The target was a class II aldolase/adducin family protein from Thermoprotei. The site was a largely hydrophobic stretch of helix with its neighboring loops, bordered by charged side chains.

Target sequence: MSLELKMKVAQGMKRLYERDLVSSLGGNLSARTDDGRVFITPSGSPKWELTEEDIVEVDLNGSVLSGKLKPSSELPSHLLIYRERTDVFAVAHAHPPHAVALATAGFLKEPPHVTPEEVLYLRRLSVLEFAPPGIKTAQAISSAVHSSDVIVVKNHGAFSMGKSIEEAIARIEILEEASKIIFMQLLLGRLPMRIPDNLVEEILETYKKT

Starting binder, a 65-residue miniprotein: SRERRLRLFQEALELFRRRYEANKAAYEALKENGMSPSSREEFEEFLREIEDEIRQAERIVEELR

Predicted structure:
Amino acid sequence: MSLELKMKVAQGMKRLYERDLVSSLGGNLSARTDDGRVFITPSGSPKWELTEEDIVEVDLNGSVLSGKLKPSSELPSHLLIYRERTDVFAVAHAHPPHAVALATAGFLKEPPHVTPEEVLYLRRLSVLEFAPPGIKTAQAISSAVHSSDVIVVKNHGAFSMGKSIEEAIARIEILEEASKIIFMQLLLGRLPMRIPDNLVEEILETYKKT
Amino acid sequence: SRERRLRLFQEALELFRRRYEANKAAYEALKENGMSPSSREEFEEFLREIEDEIRQAERIVEELR
Repeated sequence: MSLELKMKVAQGMKRLYERDLVSSLGGNLSARTDDGRVFITPSGSPKWELTEEDIVEVDLNGSVLSGKLKPSSELPSHLLIYRERTDVFAVAHAHPPHAVALATAGFLKEPPHVTPEEVLYLRRLSVLEFAPPGIKTAQAISSAVHSSDVIVVKNHGAFSMGKSIEEAIARIEILEEASKIIFMQLLLGRLPMRIPDNLVEEILETYKKT
Repeated sequence: SRERRLRLFQEALELFRRRYEANKAAYEALKENGMSPSSREEFEEFLREIEDEIRQAERIVEELR
């Protein structure tokens, strides 16, 4: 149970690293239990080497319950999300390079709607002005936490929310793939081209997912 | 640099082709569920626009070879 969740958090963080969504010292991933225990990656540790022994257990107030390492410096943002969204059980913070670059340059303001998978699973996207990691980022994301499933902070990174670790990671991966499509369109000298809005609605209606 | 540019646009071509196939599959699924004629025509035009992206990327790749 606790060991199982710690293993999943460590494995999920390695996944993000393997997919080039974080650097070796960047990014963080957490998962929450029903009773309010949070398992989060440590600060300052190489993400490709993490094991379940490195995962830190905290309560929703940020008190360390177990683990010998210091929790991620982004813990305030993870805890804010969990306190505000009782439907969220995993939070991923990553640095998707195409998504962050496009958002910072003003080309990513809302869900891109470039593929059906992105329409179905990315859901709600917010883009916020820069805030430094830690409490300032937590304060910034509070304005969007109830209206978003992914939040991109310009010149910083993205936070995704999920019912599971797999969903939180998938949202980052899907966001980055959609952003890469837009990036390639721009390289061709084309404007971003999206699925027409009425067809987006038909996709959502036909394939309603929770 | 020319070789790097070739790889970049080969990646673009692959992405656009996958994008086309995903949207084509969604089109076929929606059509089975009774799309209006105007919605079918609109989605078909969108698919043609993706084909145009692919053709443009193909031309660039050919020029860089």

The binder laid two helices across target residues 114–116 and the region from E177 onward. Below, residues numbered above 100 are the target's, and the rest are the binder's unless stated otherwise. Each mutant was compared with the parent, the best design up to that point. All structures, and every verdict on whether binding rose, fell or held, came from computation rather than measurement.

## Mutant 1

N23K+F43Y+E49R was predicted to diminish binding sharply. In the parent, N23 hydrogen-bonded to the V114 backbone, F43 lay against L199 and E49 against M193. The mutant could not be placed reliably. Lysine lacks asparagine's compact amide and may have broken the backbone bond, but no swap was tested alone.

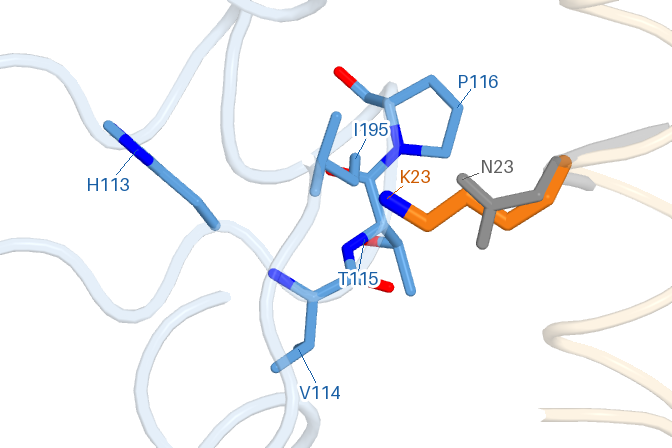
N23K, with the mutant laid onto the parent's pose, near target H113, V114, T115, P116 and I195 (old side chain gray, new orange, target residues blue). Here and below, any dashes link polar atoms that lie close in one sampled model; the text goes by what most predictions agree on, which may be fewer bonds.

## Mutant 2

R18I+R19V+E53D was predicted to diminish binding. Isoleucine gave up the salt bridge from R18 to E177. Valine still touched T115 and I181 but could not reproduce arginine's hydrogen bonds to the V114 and M193 backbones. D53 kept the bond to Q185 and paired with R190, apparently too little compensation.

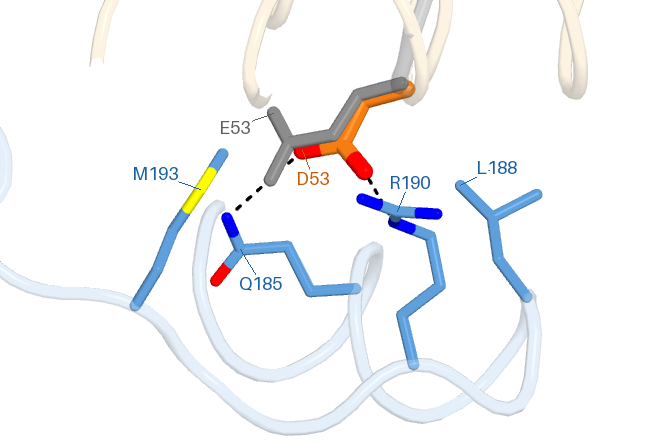
E53D with target Q185, L188, R190 and M193.

## Mutant 3

For A12F+R19D+Q56T, a steep fall in binding was predicted, and no dependable pose emerged. A12 had rested on M184, R19 had bonded to two backbone sites, and Q56 to R190 and the L188 backbone. Crowding by phenylalanine, a carboxylate facing backbone carbonyls and threonine's short reach were all plausible causes.

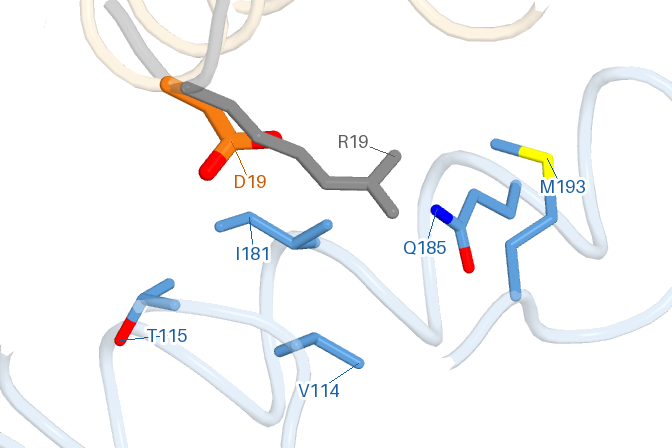
R19D with target V114, T115, I181, Q185 and M193.

## Mutant 4

F46D+E53D was predicted to diminish binding. The ring of F46 had covered M193, R194, I195 and P196, whereas aspartate reached only M193. D53 again formed a salt bridge with R190. Exchanging a broad nonpolar surface for a small charged group probably cost more than that pairing returned.

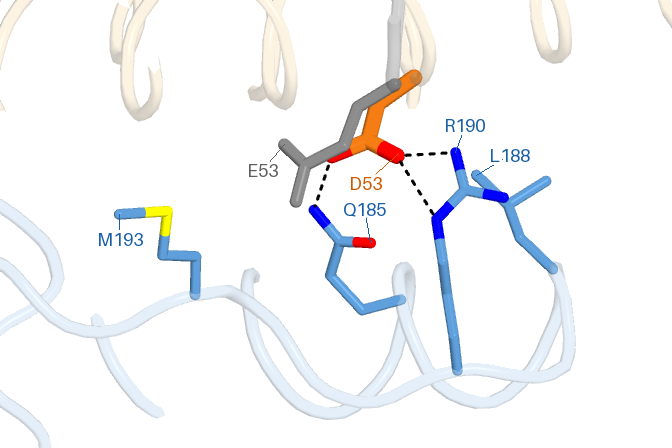
E53D with target Q185, L188, R190 and M193.

## Mutant 5

F16Y+R19M was predicted to diminish binding greatly, leaving its placement uncertain. F16 had nestled against M184, Q185 and L188, where an added hydroxyl may have been hard to accommodate. Methionine kept much of arginine's length but none of its hydrogen-bond donors. Either swap could have been responsible.

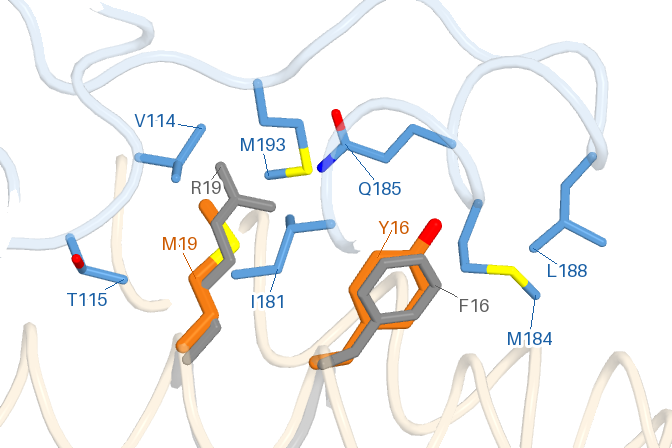
R19M and F16Y with target V114, T115, I181, M184, Q185, L188 and M193.

## Mutant 6

With L30V+F46K+D52P, predicted binding diminished drastically. L30 had packed against E202, I203 and T206, and F46 against residues 193–196. The binder now lay elsewhere, with V30 on the target's W48 and K46 on the target's Y17 and D20. Reduced hydrophobic cover, plus a proline likely to distort the second helix, may have undone the original fit.

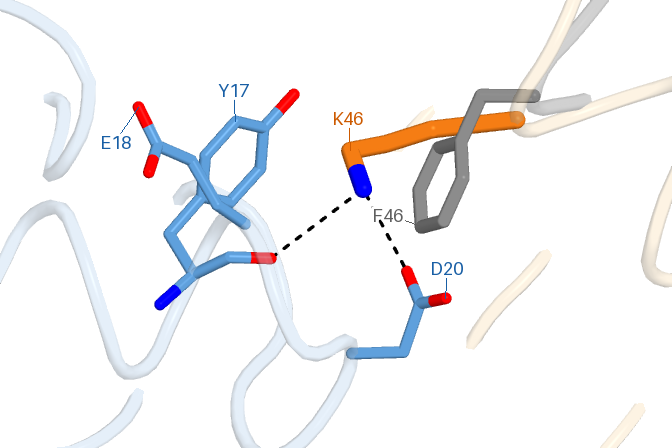
F46K, with the old binder laid onto the new pose, near target Y17, E18 and D20.

## Mutant 7

F43V+I50F+E53L was predicted to diminish binding severely. No trustworthy pose was found, so the explanation remained tentative. The swaps shrank the side chain resting on L199, enlarged one that only grazed M193, and removed the polar group that had hydrogen-bonded to Q185.

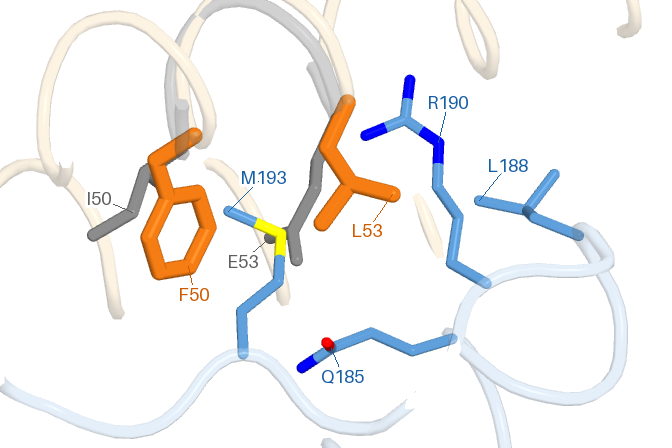
E53L and I50F with target Q185, L188, R190 and M193.

## Mutant 8

Binding was predicted to diminish with L8I+L15A+R18Q. I8 left M184 and only brushed L187, A15 no longer reached K180, and neutral Q18 lost E177. The salt bridge from E11 to K180 also disappeared. Together, the swaps seemed to thin both packing and charge pairing along the first helix.

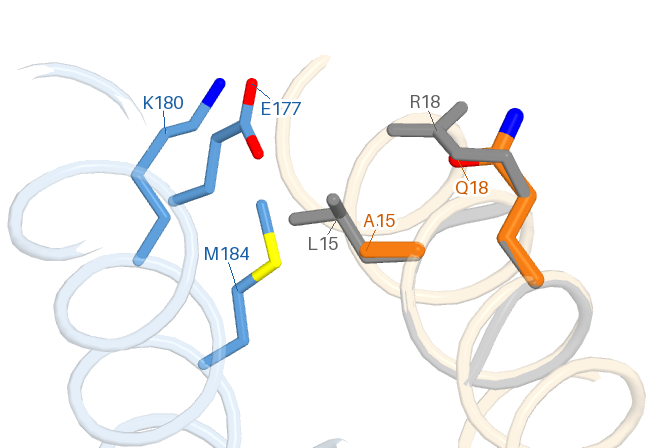
L15A and R18Q with target E177, K180 and M184.

## Mutant 9

A22S+E42Q was predicted to boost binding. S22 lightly touched T115, P116 and E117, where alanine had grazed only P116. Q42 retained the hydrogen bond to N198 with less packing on P196, and A29 came against Y207. These small shifts did not clearly explain the gain, although shedding a negative charge near the acidic E202 may have helped. This mutant became the parent.

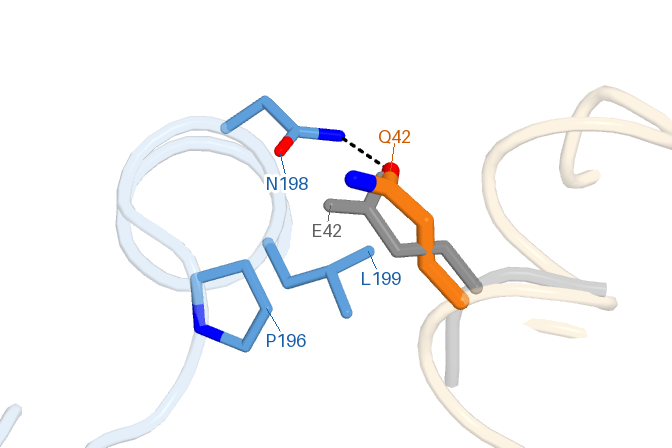
E42Q with target P196, N198 and L199.

## Mutant 10

R19Y+A29F+E53Q was predicted to boost binding, and all three swaps were carried forward. Y19 gave up arginine's bond to the M193 backbone but packed on V114 and I181 and hydrogen-bonded to Q185. F29 spread over T206, Y207 and T210, where alanine had met only Y207. Q53 preserved the contacts with Q185 and R190. The two rings plausibly buried more surface, though their contributions were not separated.

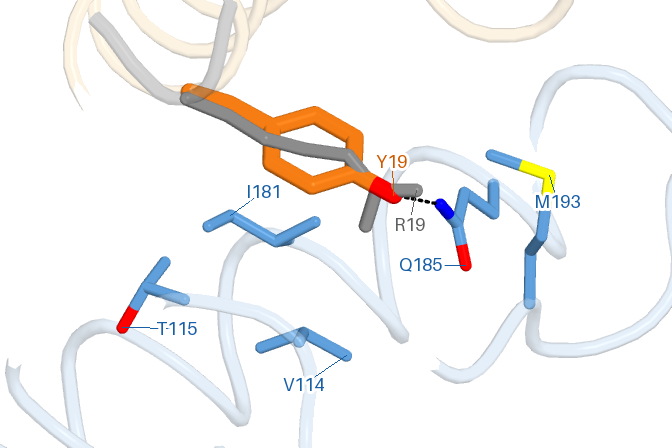
R19Y with target V114, T115, I181, Q185 and M193.

## Mutant 11

R18E+N33L+F46Y was predicted to diminish binding. E18 replaced the partner of E177 with a like charge, and L33 made weaker contact with T206 than asparagine had. Y46 kept the ring's packing and added a bond to the V114 backbone, but F29 and L30 lost some contacts. The new hydrogen bond apparently did not offset these losses.

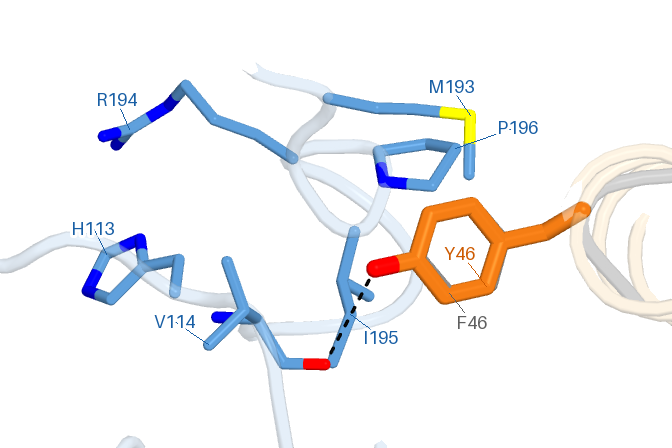
F46Y with target H113, V114, M193, R194, I195 and P196.

## Mutant 12

A25G+N33R was predicted to leave binding about the same, and the parent was kept. Glycine, like alanine, merely skimmed Y207, and arginine lay against T206 as asparagine had. Both positions seemed peripheral enough to tolerate these changes.

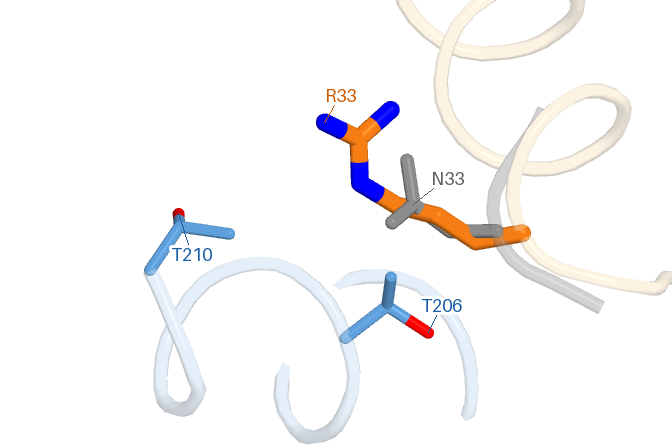
N33R with target T206 and T210.

## Mutant 13

With F9Y+S39K+Q42E, predicted binding held roughly steady, so the swaps were not adopted. Y9 added L187 to its contact with L188. K39 turned serine's hydrogen bond with E202 into a salt bridge and touched L199, while E42 matched glutamine's contacts. Exposed salt bridges compete with water and often add little, and the restored acid may have canceled a gain.

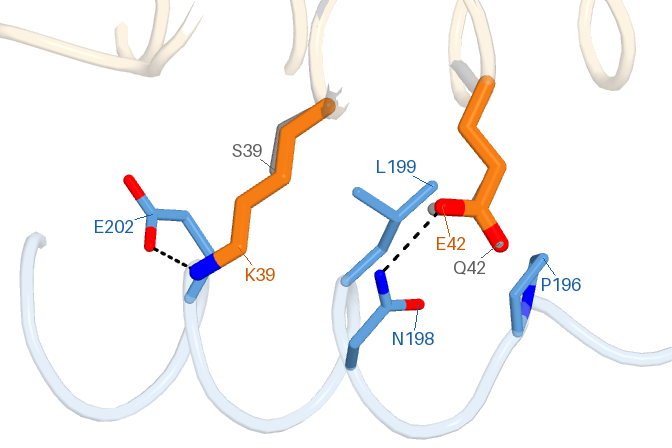
Q42E and S39K with target P196, N198, L199 and E202.

## Mutant 14

A12G+A57I+R65Q was predicted to boost binding and supplied the next parent. G12 drew back from M184, while I57 packed on M184 and L188, which A57 had not steadily reached. F9 shifted from L188 to M184, and F16 traded L188 for I181. Position 65 remained off the interface. The smaller residue on one helix may have made room for the larger on the other, repacking this hydrophobic patch.

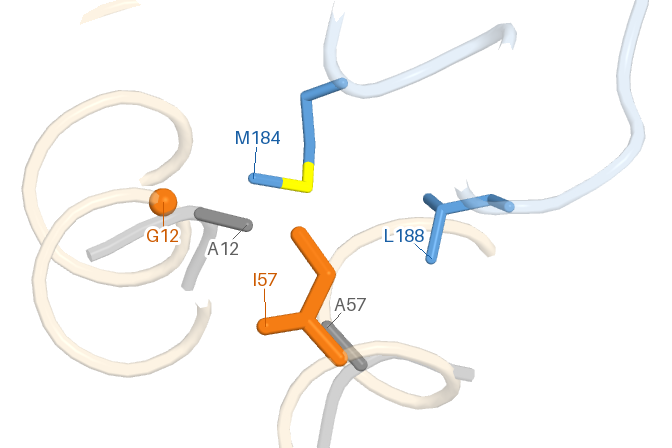
A57I and A12G with target M184 and L188.

## Mutant 15

L15R+Q42E+Q56K was predicted to preserve binding at about the same level, and the parent stood. R15 took over the E177 salt bridge from R18 but sat near the like charge of K180. E42 kept the bond to N198 and added packing on P196 and L199, while K56 lost glutamine's bonds to L188 and R190. Gains and losses may have balanced.

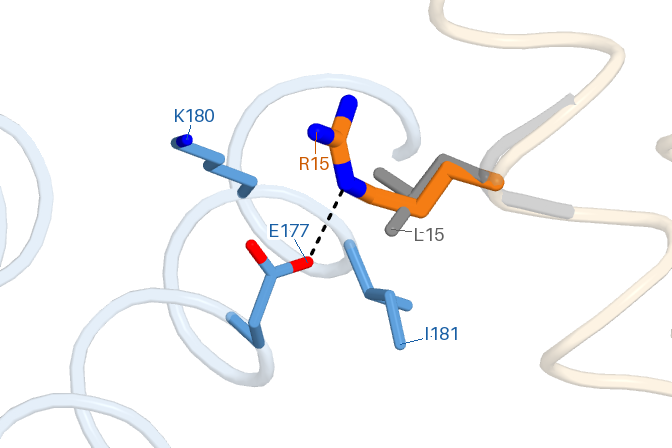
L15R with target E177, K180 and I181.

## Mutant 16

A large drop in binding was predicted for Y19F+S39W+F46M. F19 touched more residues but lacked the hydroxyl that had bonded to Q185. W39 exchanged a hydrogen bond to E202 for packing, M46 lost R194 and P196, and N23 let go of the V114 backbone. New nonpolar contacts seemingly could not replace those hydrogen bonds and the flat ring at 46.

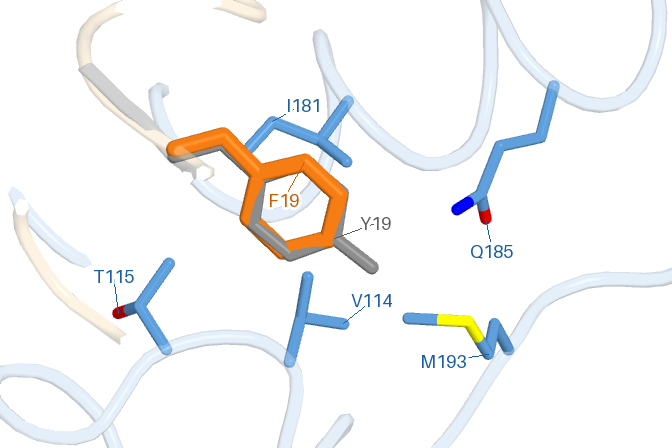
Y19F with target V114, T115, I181, Q185 and M193.

## Mutant 17

F9K+R18K was predicted to diminish binding. K18 maintained the salt bridge with E177, but K9 scarcely touched M184, on which phenylalanine had packed. Losing that hydrophobic contact was the likelier cause, though lysine may also have been a poorer partner for E177 than arginine.

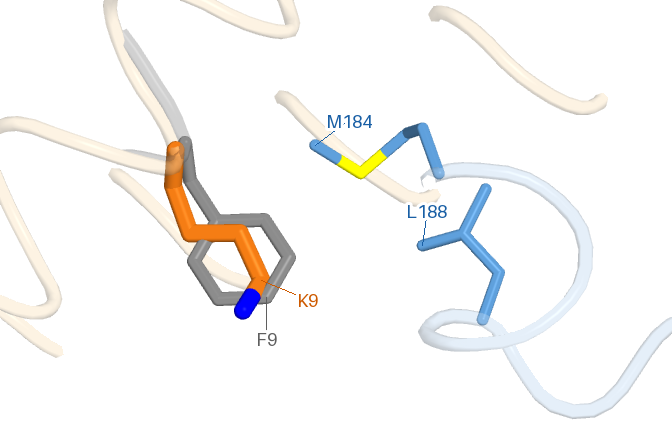
F9K with target M184 and L188.

## The resulting design

The best design was mutant 14, carrying A12G+R19Y+A22S+A29F+E42Q+E53Q+A57I+R65Q. It was predicted to bind far better than the starting binder, with a confidently modelled interface.

Final sequence: SRERRLRLFQEGLELFRRYYESNKAAYEFLKENGMSPSSREQFEEFLREIEDQIRQIERIVEELQ

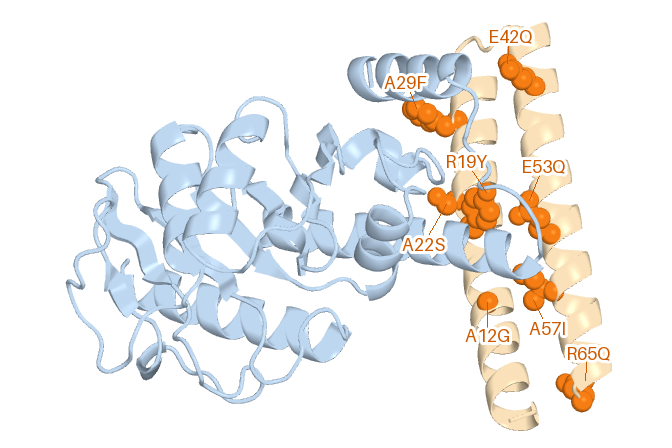
The final complex, with the target pale blue, the binder pale orange and side chains that differ from the start shown as orange spheres.

## What the target preferred

Because swaps always came in groups, the preferences at single positions were inferences. The predictions favored hydrophobic cover in three places: L8, F9, L15, F16 and I57 over the helix bearing I181, M184, L187 and L188; F43 and F46 over L199 and the 193–196 loop; and F29 and L30 over I203, T206 and Y207. Position 12 did best when small.

Around that cover, they favored well-placed polar groups: a positive charge facing E177, tyrosine at 19 and glutamine at 53 bonding to Q185, asparagine at 23 for the V114 backbone, and polar residues at 39 and 42 for E202 and N198. Positions 25, 33 and 56 showed some tolerance.

The changes to avoid, on these predictions, were charged residues at 9 or 46, loss of the ring at 46, a side chain at 19 lacking a hydrogen-bond donor, an unpaired E177, and proline within a helix.